# Substitutions in a minibinder against a DinB family protein

The target was a DinB family protein from a Dehalococcoidia bacterium.

Target sequence: MEREMPEDSIALLLTQIDGARAELRALLRGLPEQAITQRPPSGKWSVLENVRHLLFAKQAHIAKLLRERPAWSPLGFTPESMRATRKLPEITADGPGIDGVWAAWDDVHQGTVRRVNAARPPETERALTRHLKHLQAHQLVIERLVRQRSK

Starting binder sequence: SRRRREEEEEEDEELLRQIARTLASLIRRLRRLQRQGASPEDIQEMKRAIMRAYRLFIRVLRRLARRRRR

Modelled complex:
């Protein structure tokens, strides 16, 4: 079976990821600092923690695809058990500002695009599909948090 | 073969449908950003994503047209 379609499918997935990121960026620009940094009363992750998790997840997903050990960003965020297993830097009490987290995430994203396009392992389409779904899921979580605070 | 050619056309037709759904979704998101008063920078980023999807649609459409002529 000929595989001439994977290049187009990958390009479409990368385009969808770009669109999701653009929409999320616009949402974040409209939020006061308190809405970004405070966890909801439920104890679930804050908006900032969700974005830091998206940074971590991009590195994790792409490292698995490319069979690499990533240079873990200290700005990423994930559950404690996963942090210990992956030898991630300790999360500081101060936490990074949202602009710094976004800049780190964007830098990782740009490097990811270059490396994935250069290597194109057979699993690329599947991995990017999972990555997009994970991004969209956390984007929905962030949108719900924003709606809850505006009440 | 005829079967292989038919499979390639079907794959292109399915990809075109996927791109069209993506375009519709991105356009809805652009309209949402515009209604919400998003910054020109954020609007432009969404427009770039739409243009990338559109160019991909045209590329696949041209490929399908070539395959159908055989």
């Amino acid at each position: 079976m000929e595989r001439e379609m994977p290049e187009d499918s990958i390009a479409l997935l990368l385009t969808q990821i770009d669109g999701a990121r653009a929409e999320l960026r616009a949402l974040l620009r409209g939020l006061p600092e308190q809405a970004i940094t405070q966890r909801p009363p439920s104890g679930k992750w804050s908006v900032l923690e969700n974005v830091r998790h998206l940074l971590f997840a991009k590195q994790a997903h792409i490292a698995k695809l490319l069979r690499e050990r990533p240079a873990w960003s200290p700005l990423g965020f994930t559950p404690e058990s996963m942090r210990a297993t992956r030898k991630l830097p300790e999360i500081t009490a101060d936490g990074p500002g949202i602009d710094g987290v976004w800049a780190a995430w964007d830098d990782v994203h740009q490097g990811t695009v270059r490396r994935v396009n250069a290597a194109r392992p057979p699993e690329t389409e599947r991995a990017l599909t999972r990555h997009l779904k994970h991004l969209q899921a956390h984007q929905l979580v962030i949108e719900r948090l924003v709606r809850q605070r505006s009440k | 073969s005829r079967r292989r050619r038919e499979e390639e056309e079907e794959e292109d037709e399915e990809l075109l449908r996927q791109i069209a759904r993506t375009l519709a979704s991105l356009i809805r998101r652009l309209r949402r950003l515009q209604r919400q008063g998003a910054s020109p920078e954020d609007i432009q980023e969404m427009k770039r994503a739409i243009m990338r999807a559109y160019r991909l649609f045209i590329r696949v459409l041209r490929r399908l047209a070539r395959r159908r002529r055989r």

All structures and binding outcomes described here came from computational prediction, and none was measured.

## E41Q and R59H

Binder E41 and R59, both on helix 2, formed salt bridges with target R29 and D8, respectively. Computed against the starting design, E41Q with R59H was strongly negative for binding. The mutant could not be placed reliably on the target. Losing charge pairs at distant points along the helix was the likely cause, though the two effects could not be separated.

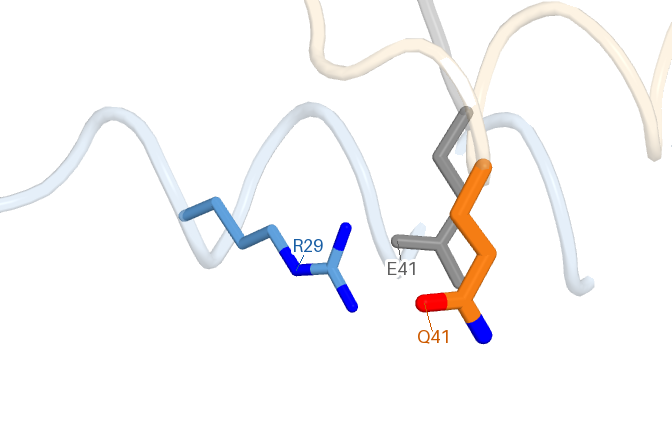
E41Q near target R29, with the old side chain gray, the new one orange and target residues blue. Throughout, dashed lines are the polar contacts of just the one model drawn; the discussion ignores those that don't recur across predictions.

## V60N

Binder V60, on helix 2, rested against target D8. Our calculations indicated that V60N strongly disfavored complex formation. No convincing bound arrangement emerged. Asparagine is polar and a poor helix former, so it may have unsettled this stretch.

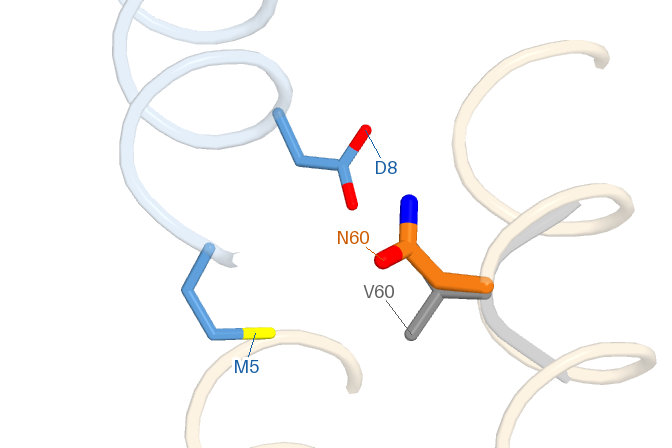
V60N laid onto the earlier design's pose, with target M5 and D8.

## D42L and R52H

On helix 2, binder D42 touched target A26 and paired with R29, while binder R52 paired with target D18. Relative to the starting design, D42L with R52H made the predicted interaction much weaker. The binding mode became uncertain, plausibly because neither leucine nor a mostly neutral histidine could replace a charged partner.

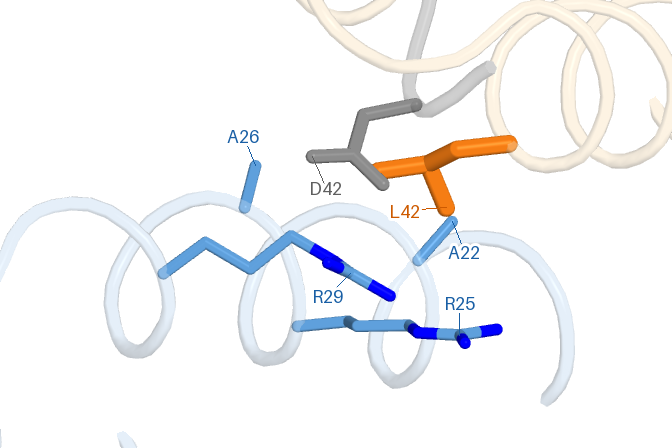
D42L with target A22, R25, A26 and R29.

## L15M

Binder L15, on helix 1, lay against target M5 and D8. L15M was computed to be positive for binding, and this mutant became the best design so far. Methionine kept those contacts and also reached target S9, suggesting that a longer, flexible chain fitted the surface better. The gain came even though binder D12 now sat near the like-charged target D8.

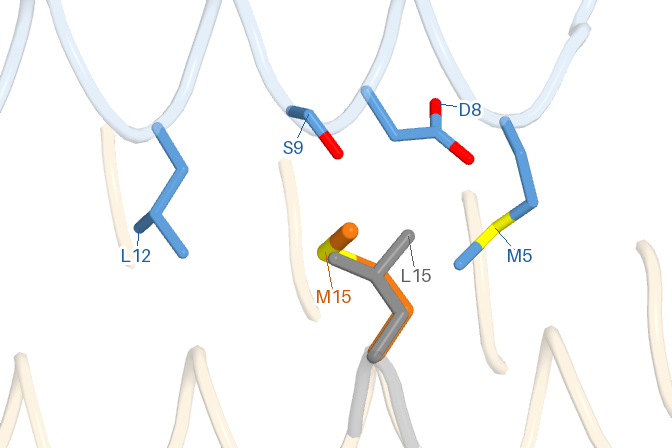
L15M with target M5, D8, S9 and L12.

## R59E

In the L15M design, binder R59 had no persistent target contact. The calculations indicated that R59E strongly disfavored the complex. Glutamate found no steady partner either, and binder L56 lost its packing against target D8. Reversing the charge near an acidic part of the target probably introduced repulsion.

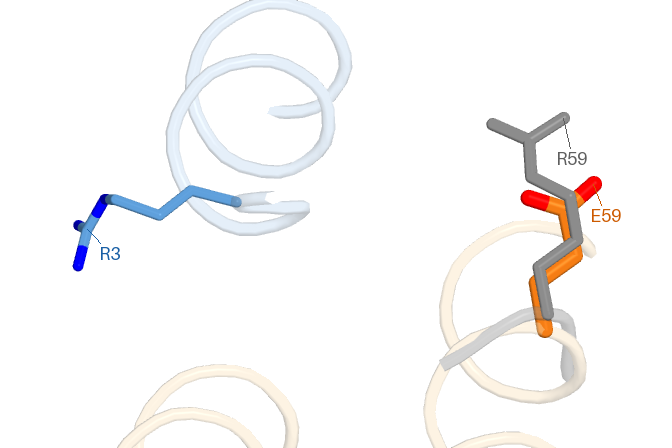
R59E with target R3.

## E8L and E10A

Binder E8 and E10, early in helix 1, made no lasting contact with the target. Relative to the best design so far, E8L with E10A strengthened the predicted interaction, and both were carried forward. Neither new residue engaged the target, so contacts did not explain the gain. Less negative charge, or a steadier helix, may have helped.

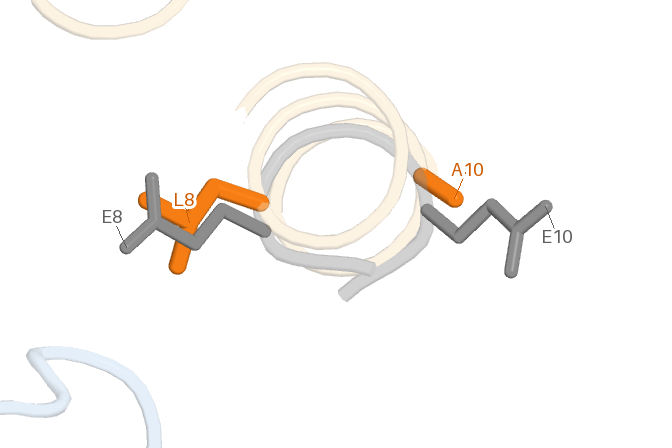
E8L and E10A, with no target residue close enough to be drawn.

## Q18H and R52P

Binder Q18, on helix 1, grazed target L12, and binder R52 still paired with target D18. Computed against the best design so far, Q18H with R52P was negative for binding. H18 packed against target L12, while P52 only brushed T15. Binder L33 gained contact with target A26, as did binder E45 and M46 with A22. The extra packing apparently could not offset a lost salt bridge and a proline within a helix.

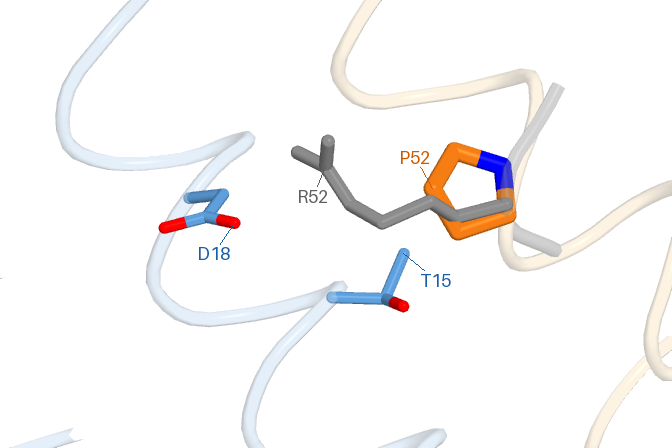
R52P with target T15 and D18.

## A53F

Binder A53, on helix 2, made only light contact with target T15. Our calculations indicated that A53F strongly disfavored complex formation. The model settled on no dependable complex. The position may have been closely fitted to alanine, leaving no room for a ring.

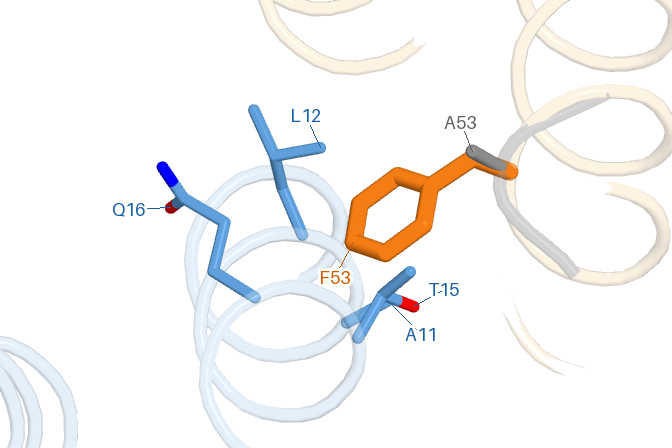
A53F laid onto the earlier design's pose, with target A11, L12, T15 and Q16.

## A38V and E45L

Binder A38, in the loop, skimmed target A26, and binder E45, on helix 2, skimmed A22. Together, A38V and E45L made the predicted interaction neither clearly stronger nor weaker, and they were not kept. Binder V38 and L33 packed against target A26, while L45 remained marginal. Extra nonpolar contact at this edge seemed to add little.

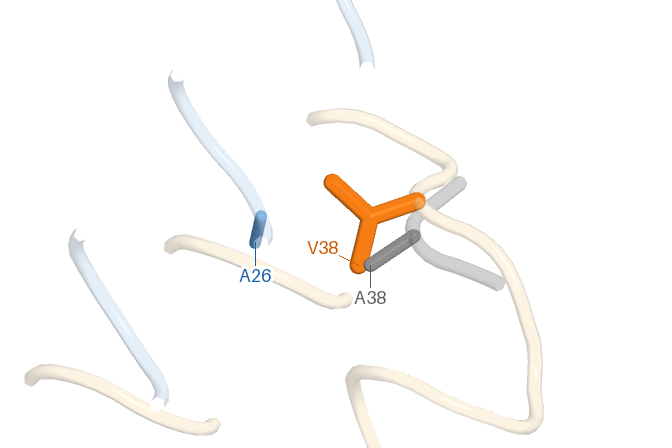
A38V with target A26.

## R59M

In the best design so far, which carried L15M, E8L and E10A, binder R59 again formed a salt bridge with target D8. R59M was computed to be strongly negative for binding. Methionine scarcely reached D8, and binder L56 lost its packing there too. Since neutral and acidic replacements both fared badly, the positive charge was probably what mattered.

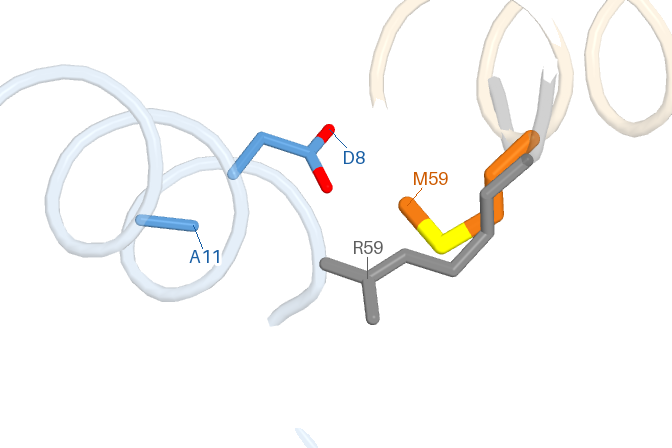
R59M with target D8 and A11.

## R63M

Binder R63, one helical turn farther on, lay against target E4 and formed salt bridges with E4 and D8. The calculations indicated that R63M strongly disfavored the complex. Methionine retained only a glancing contact with D8. Hydrogen bonds appeared from binder T22 to target Q16 and from binder S39 to target R29, but apparently could not replace the charge pairing.

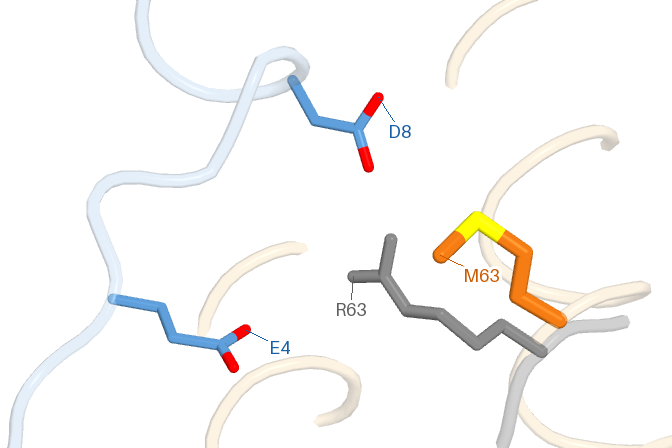
R63M with target E4 and D8.

## L56V

Binder L56, on helix 2, nestled against target D8, A11 and L12. Relative to the best design so far, L56V made the predicted interaction much weaker. Valine only grazed D8 and A11 and no longer reached L12, although binder V60 gained packing against target D8 and binder T22 hydrogen-bonded to target Q16. The shorter, beta-branched side chain probably fitted this patch poorly.

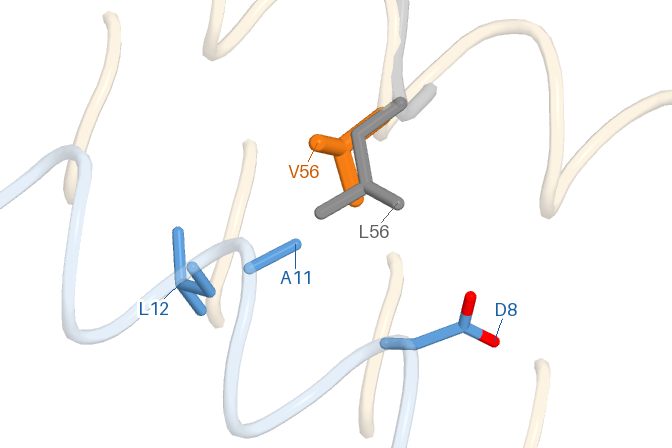
L56V with target D8, A11 and L12.

## A53S

Binder A53 still sat lightly against target T15. Computed against the best design so far, A53S was strongly negative for binding. The mutant had no well-defined position on the target. Serine is barely larger than alanine, so bulk alone could not explain both results here. The site seemed to need something small, nonpolar and helix-favoring, which its sparse contacts did not reveal.

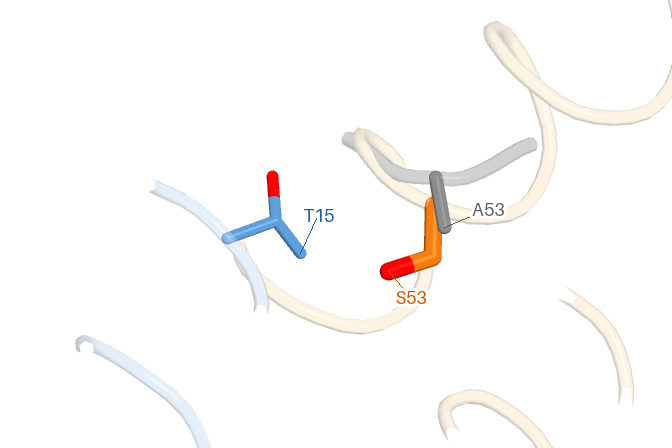
A53S with target T15.

## E11Q and L33M

On helix 1, binder E11 packed against target M5, and binder L33 just reached target A26. Our calculations indicated that E11Q with L33M favored complex formation, making this the best design so far. Q11 kept the M5 contact, and M33 lay across target E23 and A26, while binder M46 lost its packing against E23. Either the removed negative charge or methionine's reach could have been responsible.

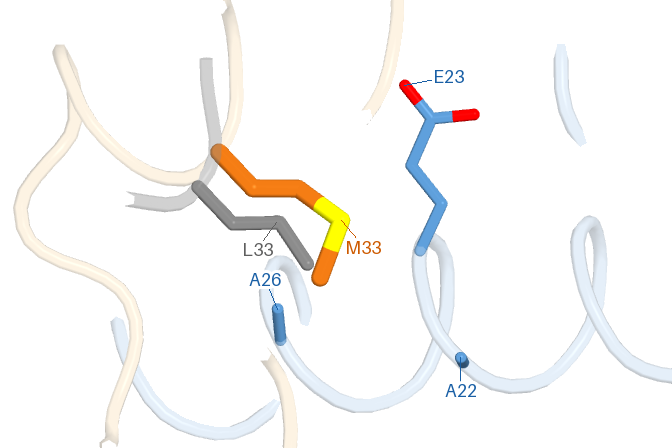
L33M with target A22, E23 and A26.

## R32F and L56F

Binder R32, on helix 1, paired with target E23, and binder L56 covered target D8, A11 and L12. Relative to the best design so far, R32F with L56F greatly weakened the predicted interaction. No trustworthy bound structure was obtained. A lost salt bridge, a ring ill-fitted to leucine's place, or both could have accounted for this.

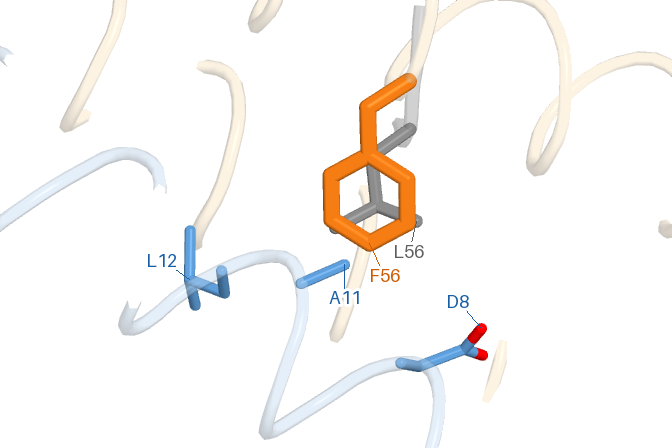
L56F with target D8, A11 and L12.

## M33N and A49T

Binder M33 rested on target E23 and A26, while binder A49, on helix 2, lightly touched target T15, D18 and G19. Computed against the best design so far, M33N with A49T was roughly flat for binding and was not kept. N33 made only faint contact, whereas T49 packed against target T15, to which binder R52 now hydrogen-bonded. Binder E45 gained target A22, binder M46 traded target G19 for E23, and binder D42 lost its packing on target R25. Gains and losses may have cancelled.

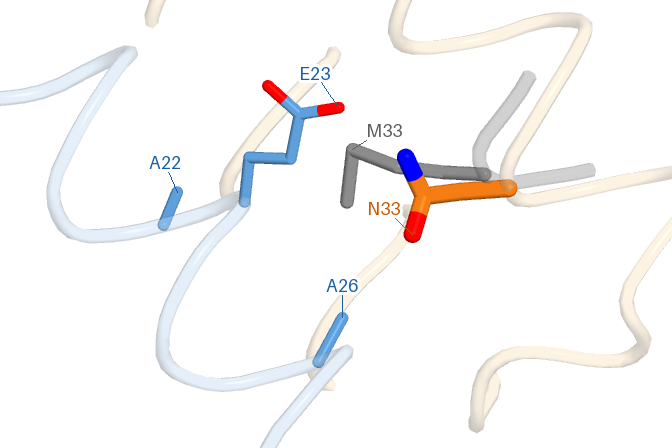
M33N with target A22, E23 and A26.

## The best design overall

The best design combined E8L, E10A, E11Q, L15M and L33M. It was predicted to bind far better than the starting design, with a confidently modelled interface.

Final binder sequence: SRRRREELEAQDEEMLRQIARTLASLIRRLRRMQRQGASPEDIQEMKRAIMRAYRLFIRVLRRLARRRRR

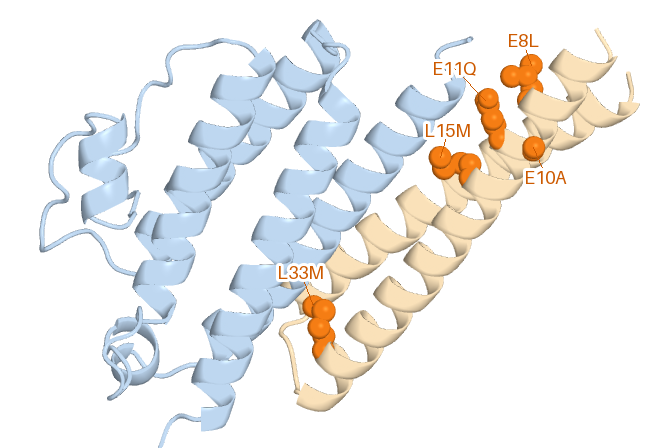
The whole final complex, with the target pale blue, the binder pale orange and side chains that differ from the start as orange spheres.

## What this target wants from a binder

The predictions favored positive charge facing the target's acidic helical surface. The clearest cases were binder R59 and R63, opposite target D8 and E4, with binder R67 also pairing with E4. Binder R52 met target D18, and binder R29 and R32 met target E23. Target R29 took acidic partners, binder E41 and D42. Support for keeping binder R32, E41, D42 and R52 was less direct, since each was changed only alongside another residue.

For packing, the predictions favored leucine at binder position 56, against target D8, A11 and L12, methionine at 15, alanine at 53 and valine over asparagine at 60. Binder I19 and T22 also covered target L12 but were never varied. Methionine at binder position 33 and fewer glutamates early in helix 1 accompanied predicted gains, though only in paired substitutions.

The predictions argued against neutralizing or reversing the salt-bridging charges, shortening binder L56, or making binder A53 larger or more polar. Proline within helix 2 and an aromatic ring at position 56 were also suspect, and added nonpolar contact around the loop brought no clear predicted benefit.